# Nanobody contacts with an ABM domain-containing protein

The target is an ABM domain-containing protein: MPIARYWVVKTGGNEVTEDMVNVWKENFLDYAMQNGCLRGALVADDERIIAVSMWPDMAALEAVVESDHYSVIGEAVGASWGAGGIDLSEDIEFVCNGDVLAMMVPGGM

The starting nanobody, numbered sequentially along its chain: QVQLQESGGGLVQPGGSLRLSCAASGSIFSALTMGWYRQPPGKQREWVATITSGGSTKYADSVKGRFAISRDNAKNTVYLQMNDLKPEDTAVYYCNADGPFVYSWGQGTQVTVSS

Backbone model:
């Protein structure tokens, strides 16, 4: 059963910059996609950032999130976002790891 | 990663109670979602209860009404109050911490429910 992991942090009114997006993408998403992640997205509105990743199973997710490298990525993202006023250690609203109960990929690429 | 240490397990008779504790290292505790999982003998680890940073709780159907998860952010500790214990509650109980770039497990504490 595919697994979706997401977490939500508050922006506190701070801007989500292109550099913040690139640090997350280049450190986390690149690593995740090389290690079994099926797809991911970083989503934002005025109030929050949502990080989403999808995995073939819980074992694949755990292999990444339990790794030492995941913590190293967290330090890089945390330093970048923290410089922009978004504190990953203080501004967490929600974390979820859940079964993907339904999903459809459009037939026309 | 956050370090977690469980305590409070032991041997108890059916119908009895135990309170498990999980102490966490570091200042990030108040922002984490905390959980209890268990691994019965010869079975895979299964989810028991979760408490969010905001205090919202969820429980597995098998423990609803008997178990209560709580947290004390001043002590960096999450608790599992287990009442009306049954032989099928026998397991190693694990604490989990979950957040952005945090996913950590404790070493576990044994709970044995036997007459």

All structures described here are computed models, and the binding outcomes drawn from them are predictions rather than measurements.

## CDR3 and the surface around target Arg5 and Trp7

The first variant makes the binder edits Thr33→Phe and Gly99→Glu. Thr33, in CDR1, grazes target Val95, while Gly99, in CDR3, hydrogen-bonds through its backbone to target Arg5. The variant is predicted to perform far worse than the starting design, which remains the incumbent. It has no reliably modelled position on the target, so contacts cannot explain the loss.

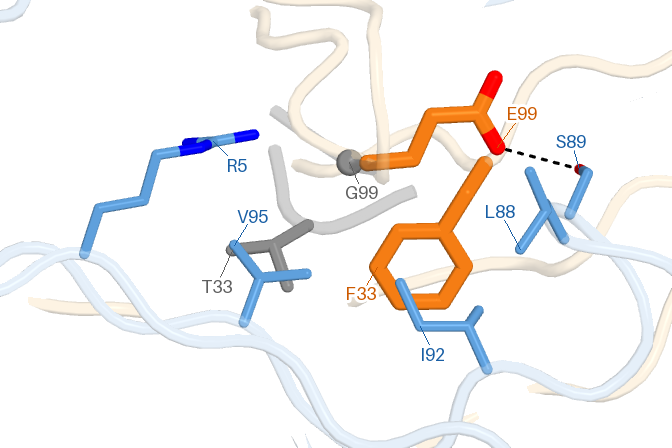
Gly99→Glu and Thr33→Phe near target Arg5 and Val95, with old side chains gray, new ones orange and target residues blue. The close-ups each come from a single predicted structure, whose polar contacts are dashed; some don't hold up in repeat predictions, and the text doesn't count them.

Gly99→Lys comes next, with Tyr103→Met. Tyr103, also in CDR3, rests against the target's helical residues Glu62, Val65 and Glu66, hydrogen-bonding to Glu62. The pair is of interest because it severely impairs predicted binding. The binding mode is uncertain, although methionine lacks the ring and hydroxyl that suit this partly acidic surface.

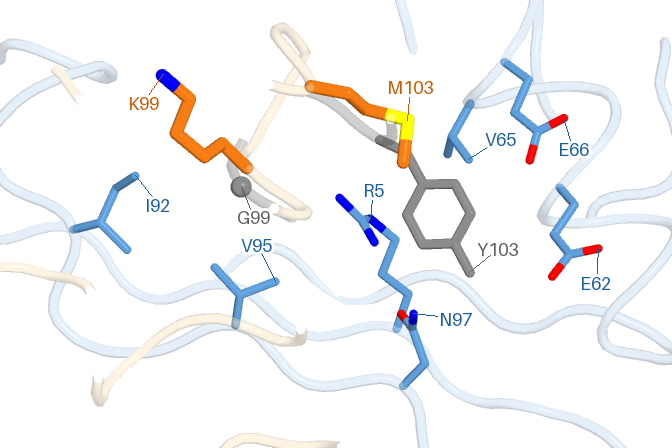
Tyr103→Met and Gly99→Lys, with target Arg5, Glu62, Val65 and Glu66.

Ile28→Thr alters a CDR1 residue lying against target Ser89, and Val102→Ile a CDR3 residue that skims target Arg5 and Tyr70. With both, the modelled complex seems about as tightly bound, and the incumbent stays. The new residues keep the same contacts, which suggests that these peripheral positions tolerate modest changes.

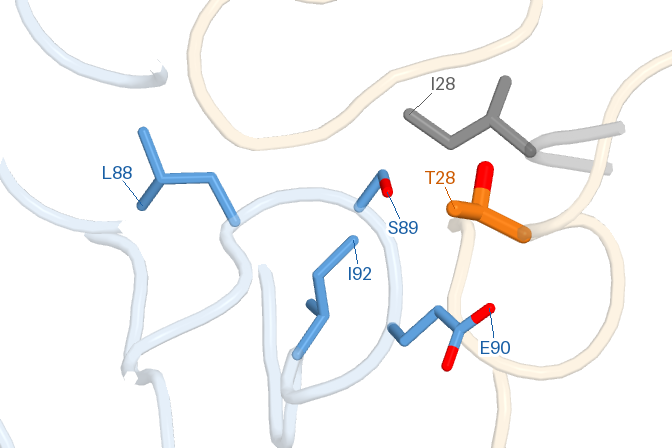
Ile28→Thr beside target Ser89 and Glu90.

Asp98→Glu is paired with Tyr103→Pro. Asp98 forms a salt bridge with target Arg5, touches target Val95 and hydrogen-bonds to target Asn97; Tyr103 covers the target helix around Glu62. The prediction amounts to a heavy loss for binding, and no dependable complex emerges. The longer acid may misalign its polar contacts, while proline may distort the loop.

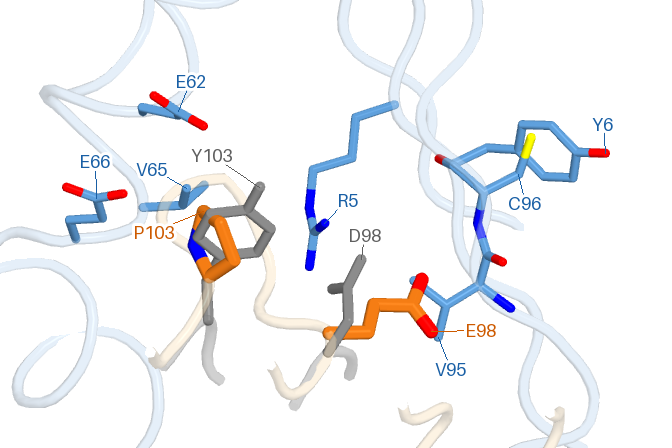
Tyr103→Pro and Asp98→Glu laid onto the earlier design's pose, near target Arg5, Glu62 and Val95.

Another variant combines Thr52→Gly, Gly99→Leu and Phe101→Trp. Thr52, in CDR2, has no persistent target contact, and Gly99 bonds to target Arg5. Phe101 sits among target Trp7, Phe28, Tyr70, Ile73, Gly74, Val77 and Leu88, with a backbone hydrogen bond to Tyr70. Introduced into the incumbent, these edits greatly weaken predicted binding. The binder cannot be placed reliably; tryptophan may overfill the largely hydrophobic pocket, but its effect is not isolated.

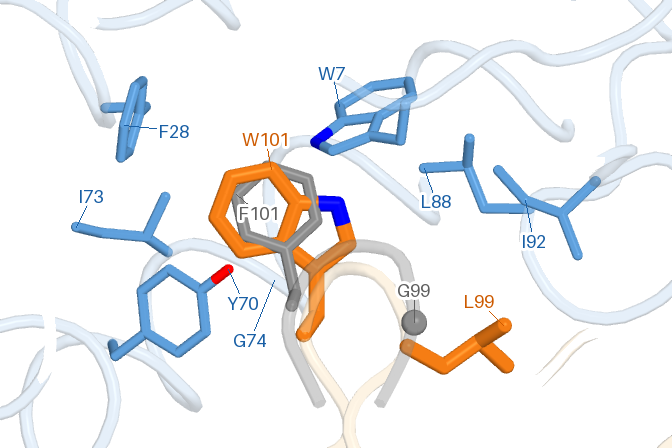
Phe101→Trp and Gly99→Leu, with target Trp7, Phe28, Tyr70 and Ile92.

Ile28→Val accompanies Gly99→Leu, altering the residues that meet target Ser89 and Arg5, respectively. The computed verdict is far worse, with no trustworthy binding geometry. Because position 28 accepts threonine, the loss of glycine is the likelier cause.

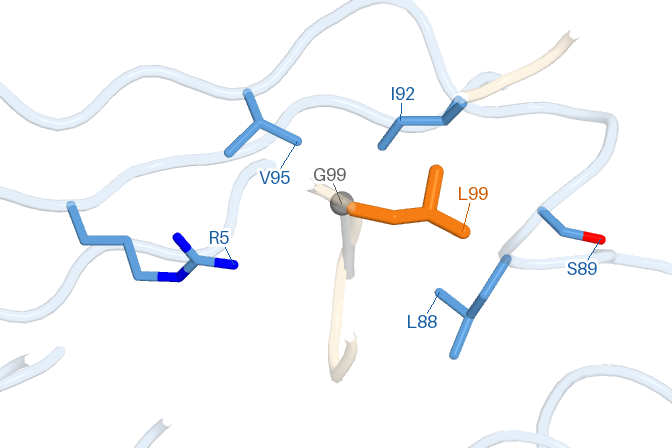
Gly99→Leu near target Arg5, Ile92 and Val95.

Ala31→Ile enlarges a CDR1 residue touching target Ser89 and Ile92, while Tyr103→His replaces the partner of target Glu62. Against the target, this variant is expected to perform far worse than the incumbent. Its contacts are unresolved, though histidine may be too short to reproduce the tyrosine's hydrogen bond.

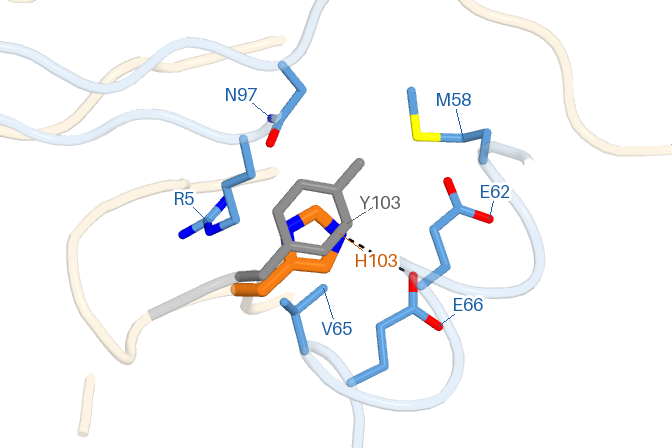
Tyr103→His beside target Glu62, Val65 and Glu66.

Pro100→His, Phe101→Ile and Tyr103→Trp all fall in CDR3. Pro100 leans on target Trp7 and Ile92, Phe101 fills the pocket, and Tyr103 lies along the target helix. The combination is notable for sharply impairing predicted binding. No convincing arrangement is found, perhaps because several closely fitted rings change together.

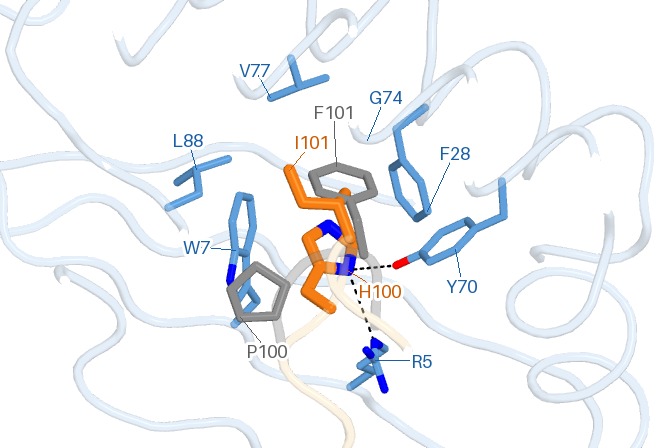
Phe101→Ile and Pro100→His, with target Trp7, Phe28 and Tyr70.

## The target's Leu88–Val95 segment and the adjoining pocket

Ala31→Lys and Thr52→Gln lengthen the alanine beside target Ser89 and Ile92 and a threonine with no regular partner. With these edits, the modelled complex seems more tightly bound, and the variant becomes the incumbent. Lys31 lies against target Glu90 and Ile92, while Gln52 reaches target Phe94 and hydrogen-bonds to the backbone of target Val95. Greater reach, and a positive charge near an acid, plausibly help, but neither edit can be credited alone.

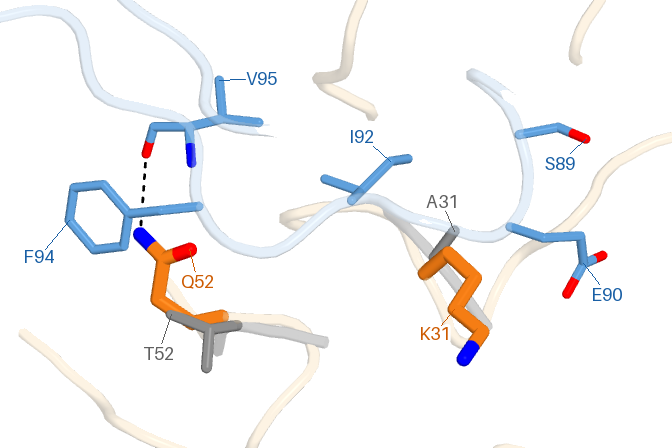
Ala31→Lys and Thr52→Gln, with target Glu90, Ile92, Phe94 and Val95.

On this background, Ile28→Thr and Gly99→Asp revisit the contacts with target Ser89 and Arg5. The result reads as a large loss for predicted binding. Thr28 now touches and hydrogen-bonds to target Glu90, and Asp99 retains the backbone bond to target Arg5. Binder Pro100 gains backbone bonds to target Arg5 and Tyr70, while binder Phe101 loses its bond to the latter. Since Thr28 is tolerated in the earlier variant, a side chain at position 99 probably shifts the loop unfavorably.

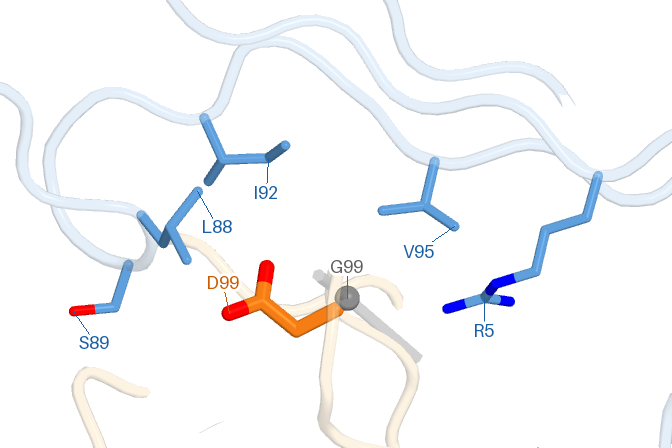
Gly99→Asp near target Arg5, Leu88 and Ile92.

Pro100→Ile and Phe101→Pro replace neighboring residues that both contact target Trp7, the second from within the pocket. Placed in the incumbent, they strongly impair computed binding. The models settle on no credible complex; moving the proline may reshape CDR3 while leaving the pocket underfilled.

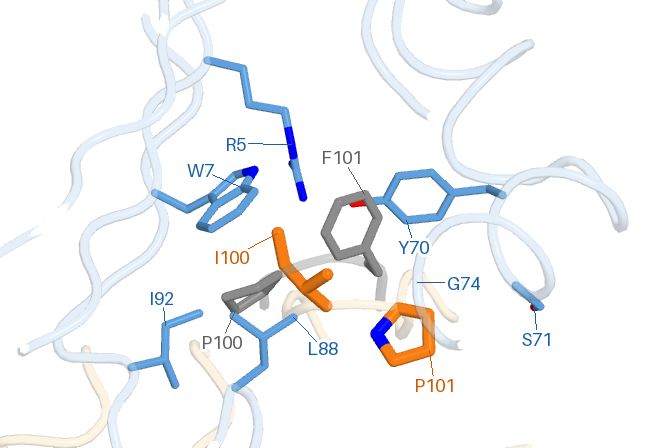
Phe101→Pro and Pro100→Ile, with target Trp7, Tyr70 and Ile92.

Ile28→Tyr, Thr33→Asn and Phe101→Leu change the neighbor of target Ser89, the light contact with target Val95 and the pocket residue. The prediction here is far worse. Tyr28 still meets target Ser89, and Asn33 bonds to the backbone of target Val95, but Leu101 misses target Ile73 and Leu88 and lacks the bond to target Tyr70. Binder Pro100 picks up target Val9, whereas binder Gln52 loses its contacts and binder Tyr103 its bond to target Glu62. Poorer pocket filling and competition for the target's Val95 backbone may both contribute.

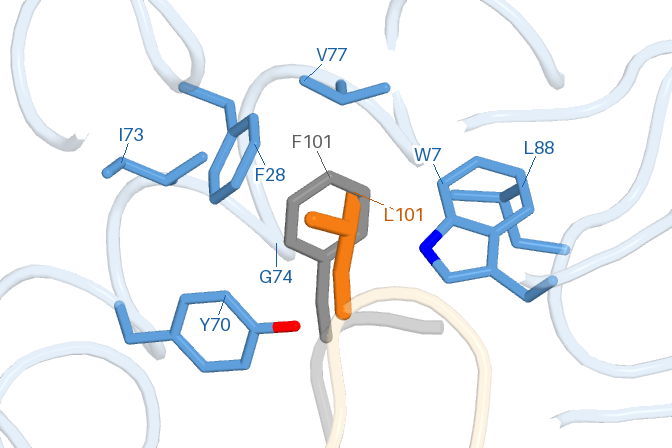
Phe101→Leu among target Trp7, Phe28, Tyr70, Ile73 and Leu88.

## CDR1 and CDR2 around target Ile92 and Val95

Thr33→Arg and Met34→Ile are adjacent in CDR1, where Thr33 only brushes target Val95 and Met34 makes no sustained target contact. The variant is predicted to perform better than the incumbent and replaces it. Arg33 rests against target Val95, Ile34 stays out of contact, and binder Ser53 now touches target Ile92 and bonds to its backbone. Arginine's long aliphatic stem may supply packing, or isoleucine may adjust the loop from within.

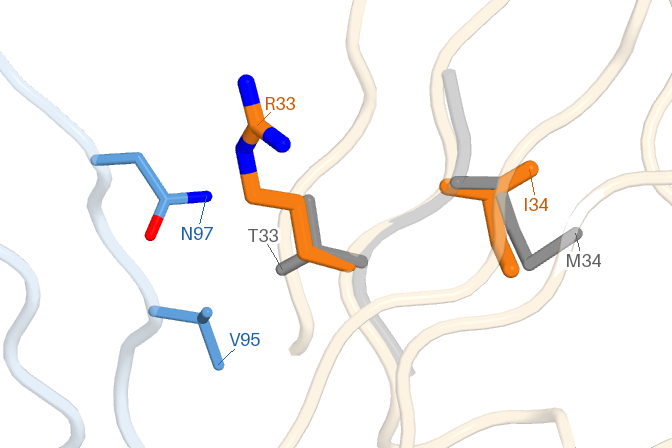
Thr33→Arg and Met34→Ile, with target Val95 and Asn97.

Ile28→Lys, Leu32→Phe and Gly54→Asp follow. Ile28 now only grazes target Ser89 and Glu90, Leu32 just reaches target Ile92, and Gly54, in CDR2, has no consistent partner. The set merits attention because it improves predicted binding, and all three edits are carried forward. Phe32 settles against target Ser89 and Ile92, while Lys28 and Asp54 lightly touch target Glu90 and Glu93, respectively. Binder Ser53 trades its hydrogen bond for contact with target Glu93, and binder Lys31 gives up a contact with target Ser89. The broader ring and a further positive charge near the acidic loop are plausible contributors, though neither is tested separately.

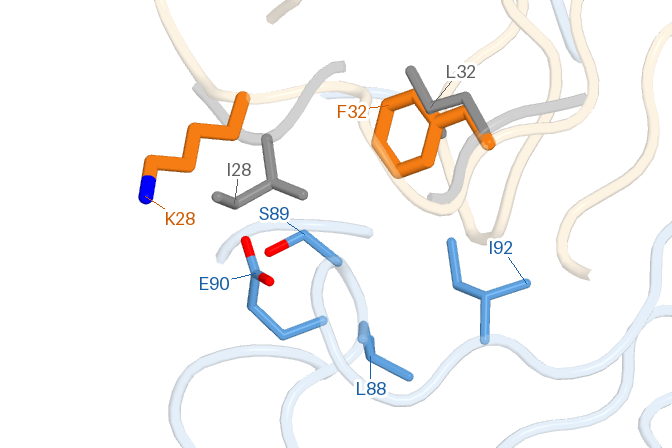
Leu32→Phe and Ile28→Lys beside target Ser89, Glu90 and Ile92.

Ser53→Ile and Pro100→Phe replace a serine lying against target Ile92 and Glu93 and a proline now contacting target Trp7, Leu88 and Ile92. With them, the modelled complex seems much more loosely bound. Ile53 adds target Phe94, and Phe100 leaves target Ile92 for Val77 and Gly78. Binder Lys31 gains a bond to the backbone of target Glu90, but binder Phe32 loses its packing and binder Phe101 its bond to target Tyr70. The added bulk appears to displace established contacts.

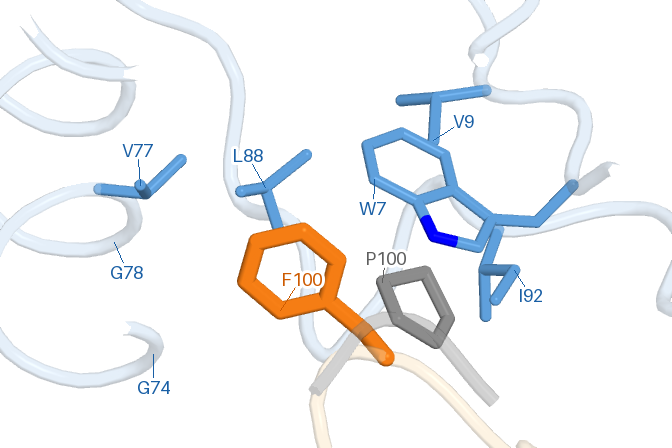
Pro100→Phe among target Trp7, Val77, Gly78 and Leu88.

Phe32→Thr and Ser53→Leu alter two neighbors of target Ile92, which also touch target Ser89 and Glu93, respectively. The result is best read as a loss for predicted binding, and the incumbent stands. Leu53 keeps the serine's partners, but Thr32 disengages, although binder Lys31 regains target Ser89. Lost aromatic packing is a likely cause, though a bulky residue at position 53 may also carry a cost.

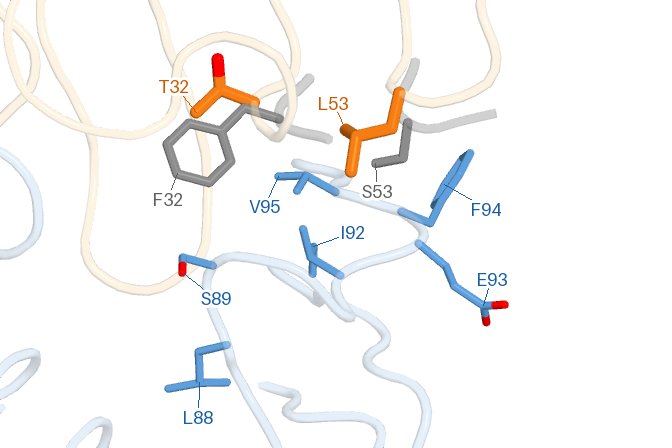
Ser53→Leu and Phe32→Thr, with target Ser89, Ile92 and Glu93.

## The interface as a whole

The best design carries Ile28→Lys, Ala31→Lys, Leu32→Phe, Thr33→Arg, Met34→Ile, Thr52→Gln and Gly54→Asp. Its interface is modelled with confidence, and it is predicted to bind far better than the starting nanobody.

Its sequence is: QVQLQESGGGLVQPGGSLRLSCAASGSKFSKFRIGWYRQPPGKQREWVATIQSDGSTKYADSVKGRFAISRDNAKNTVYLQMNDLKPEDTAVYYCNADGPFVYSWGQGTQVTVSS

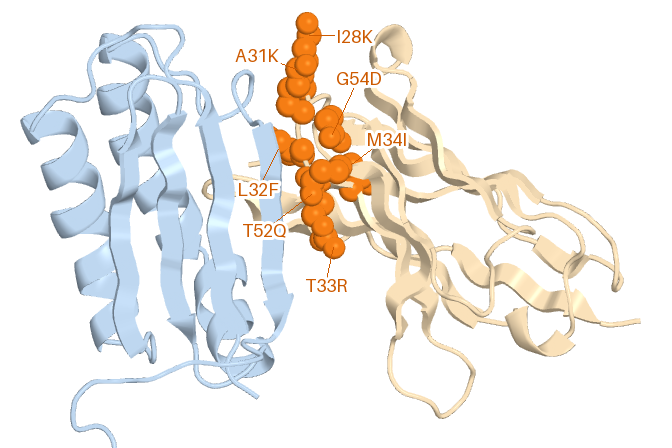
The final complex, with the target pale blue, the binder pale orange and side chains that differ from the start as orange spheres.

The predictions favor keeping the binder's CDR3 intact: a short acid at 98 for target Arg5 and Asn97, glycine at 99, compact proline at 100, phenylalanine at 101 for the hydrophobic pocket, and tyrosine at 103 against the target helix. Nearby, framework Trp105 hydrogen-bonds to target Glu66. Every variant that alters one of these five CDR3 residues fares far worse, although each also carries other edits.

Around this core, the predictions favor longer CDR1 and CDR2 side chains that reach target Ser89 to Val95: lysine at 31, an aromatic ring at 32, arginine at 33 and a hydrogen-bonding glutamine at 52, with serine retained at 53. They argue against adding a side chain at 99 or reshaping the CDR3 rings and, more tentatively, against a small residue at 32 or hydrophobic bulk at 53.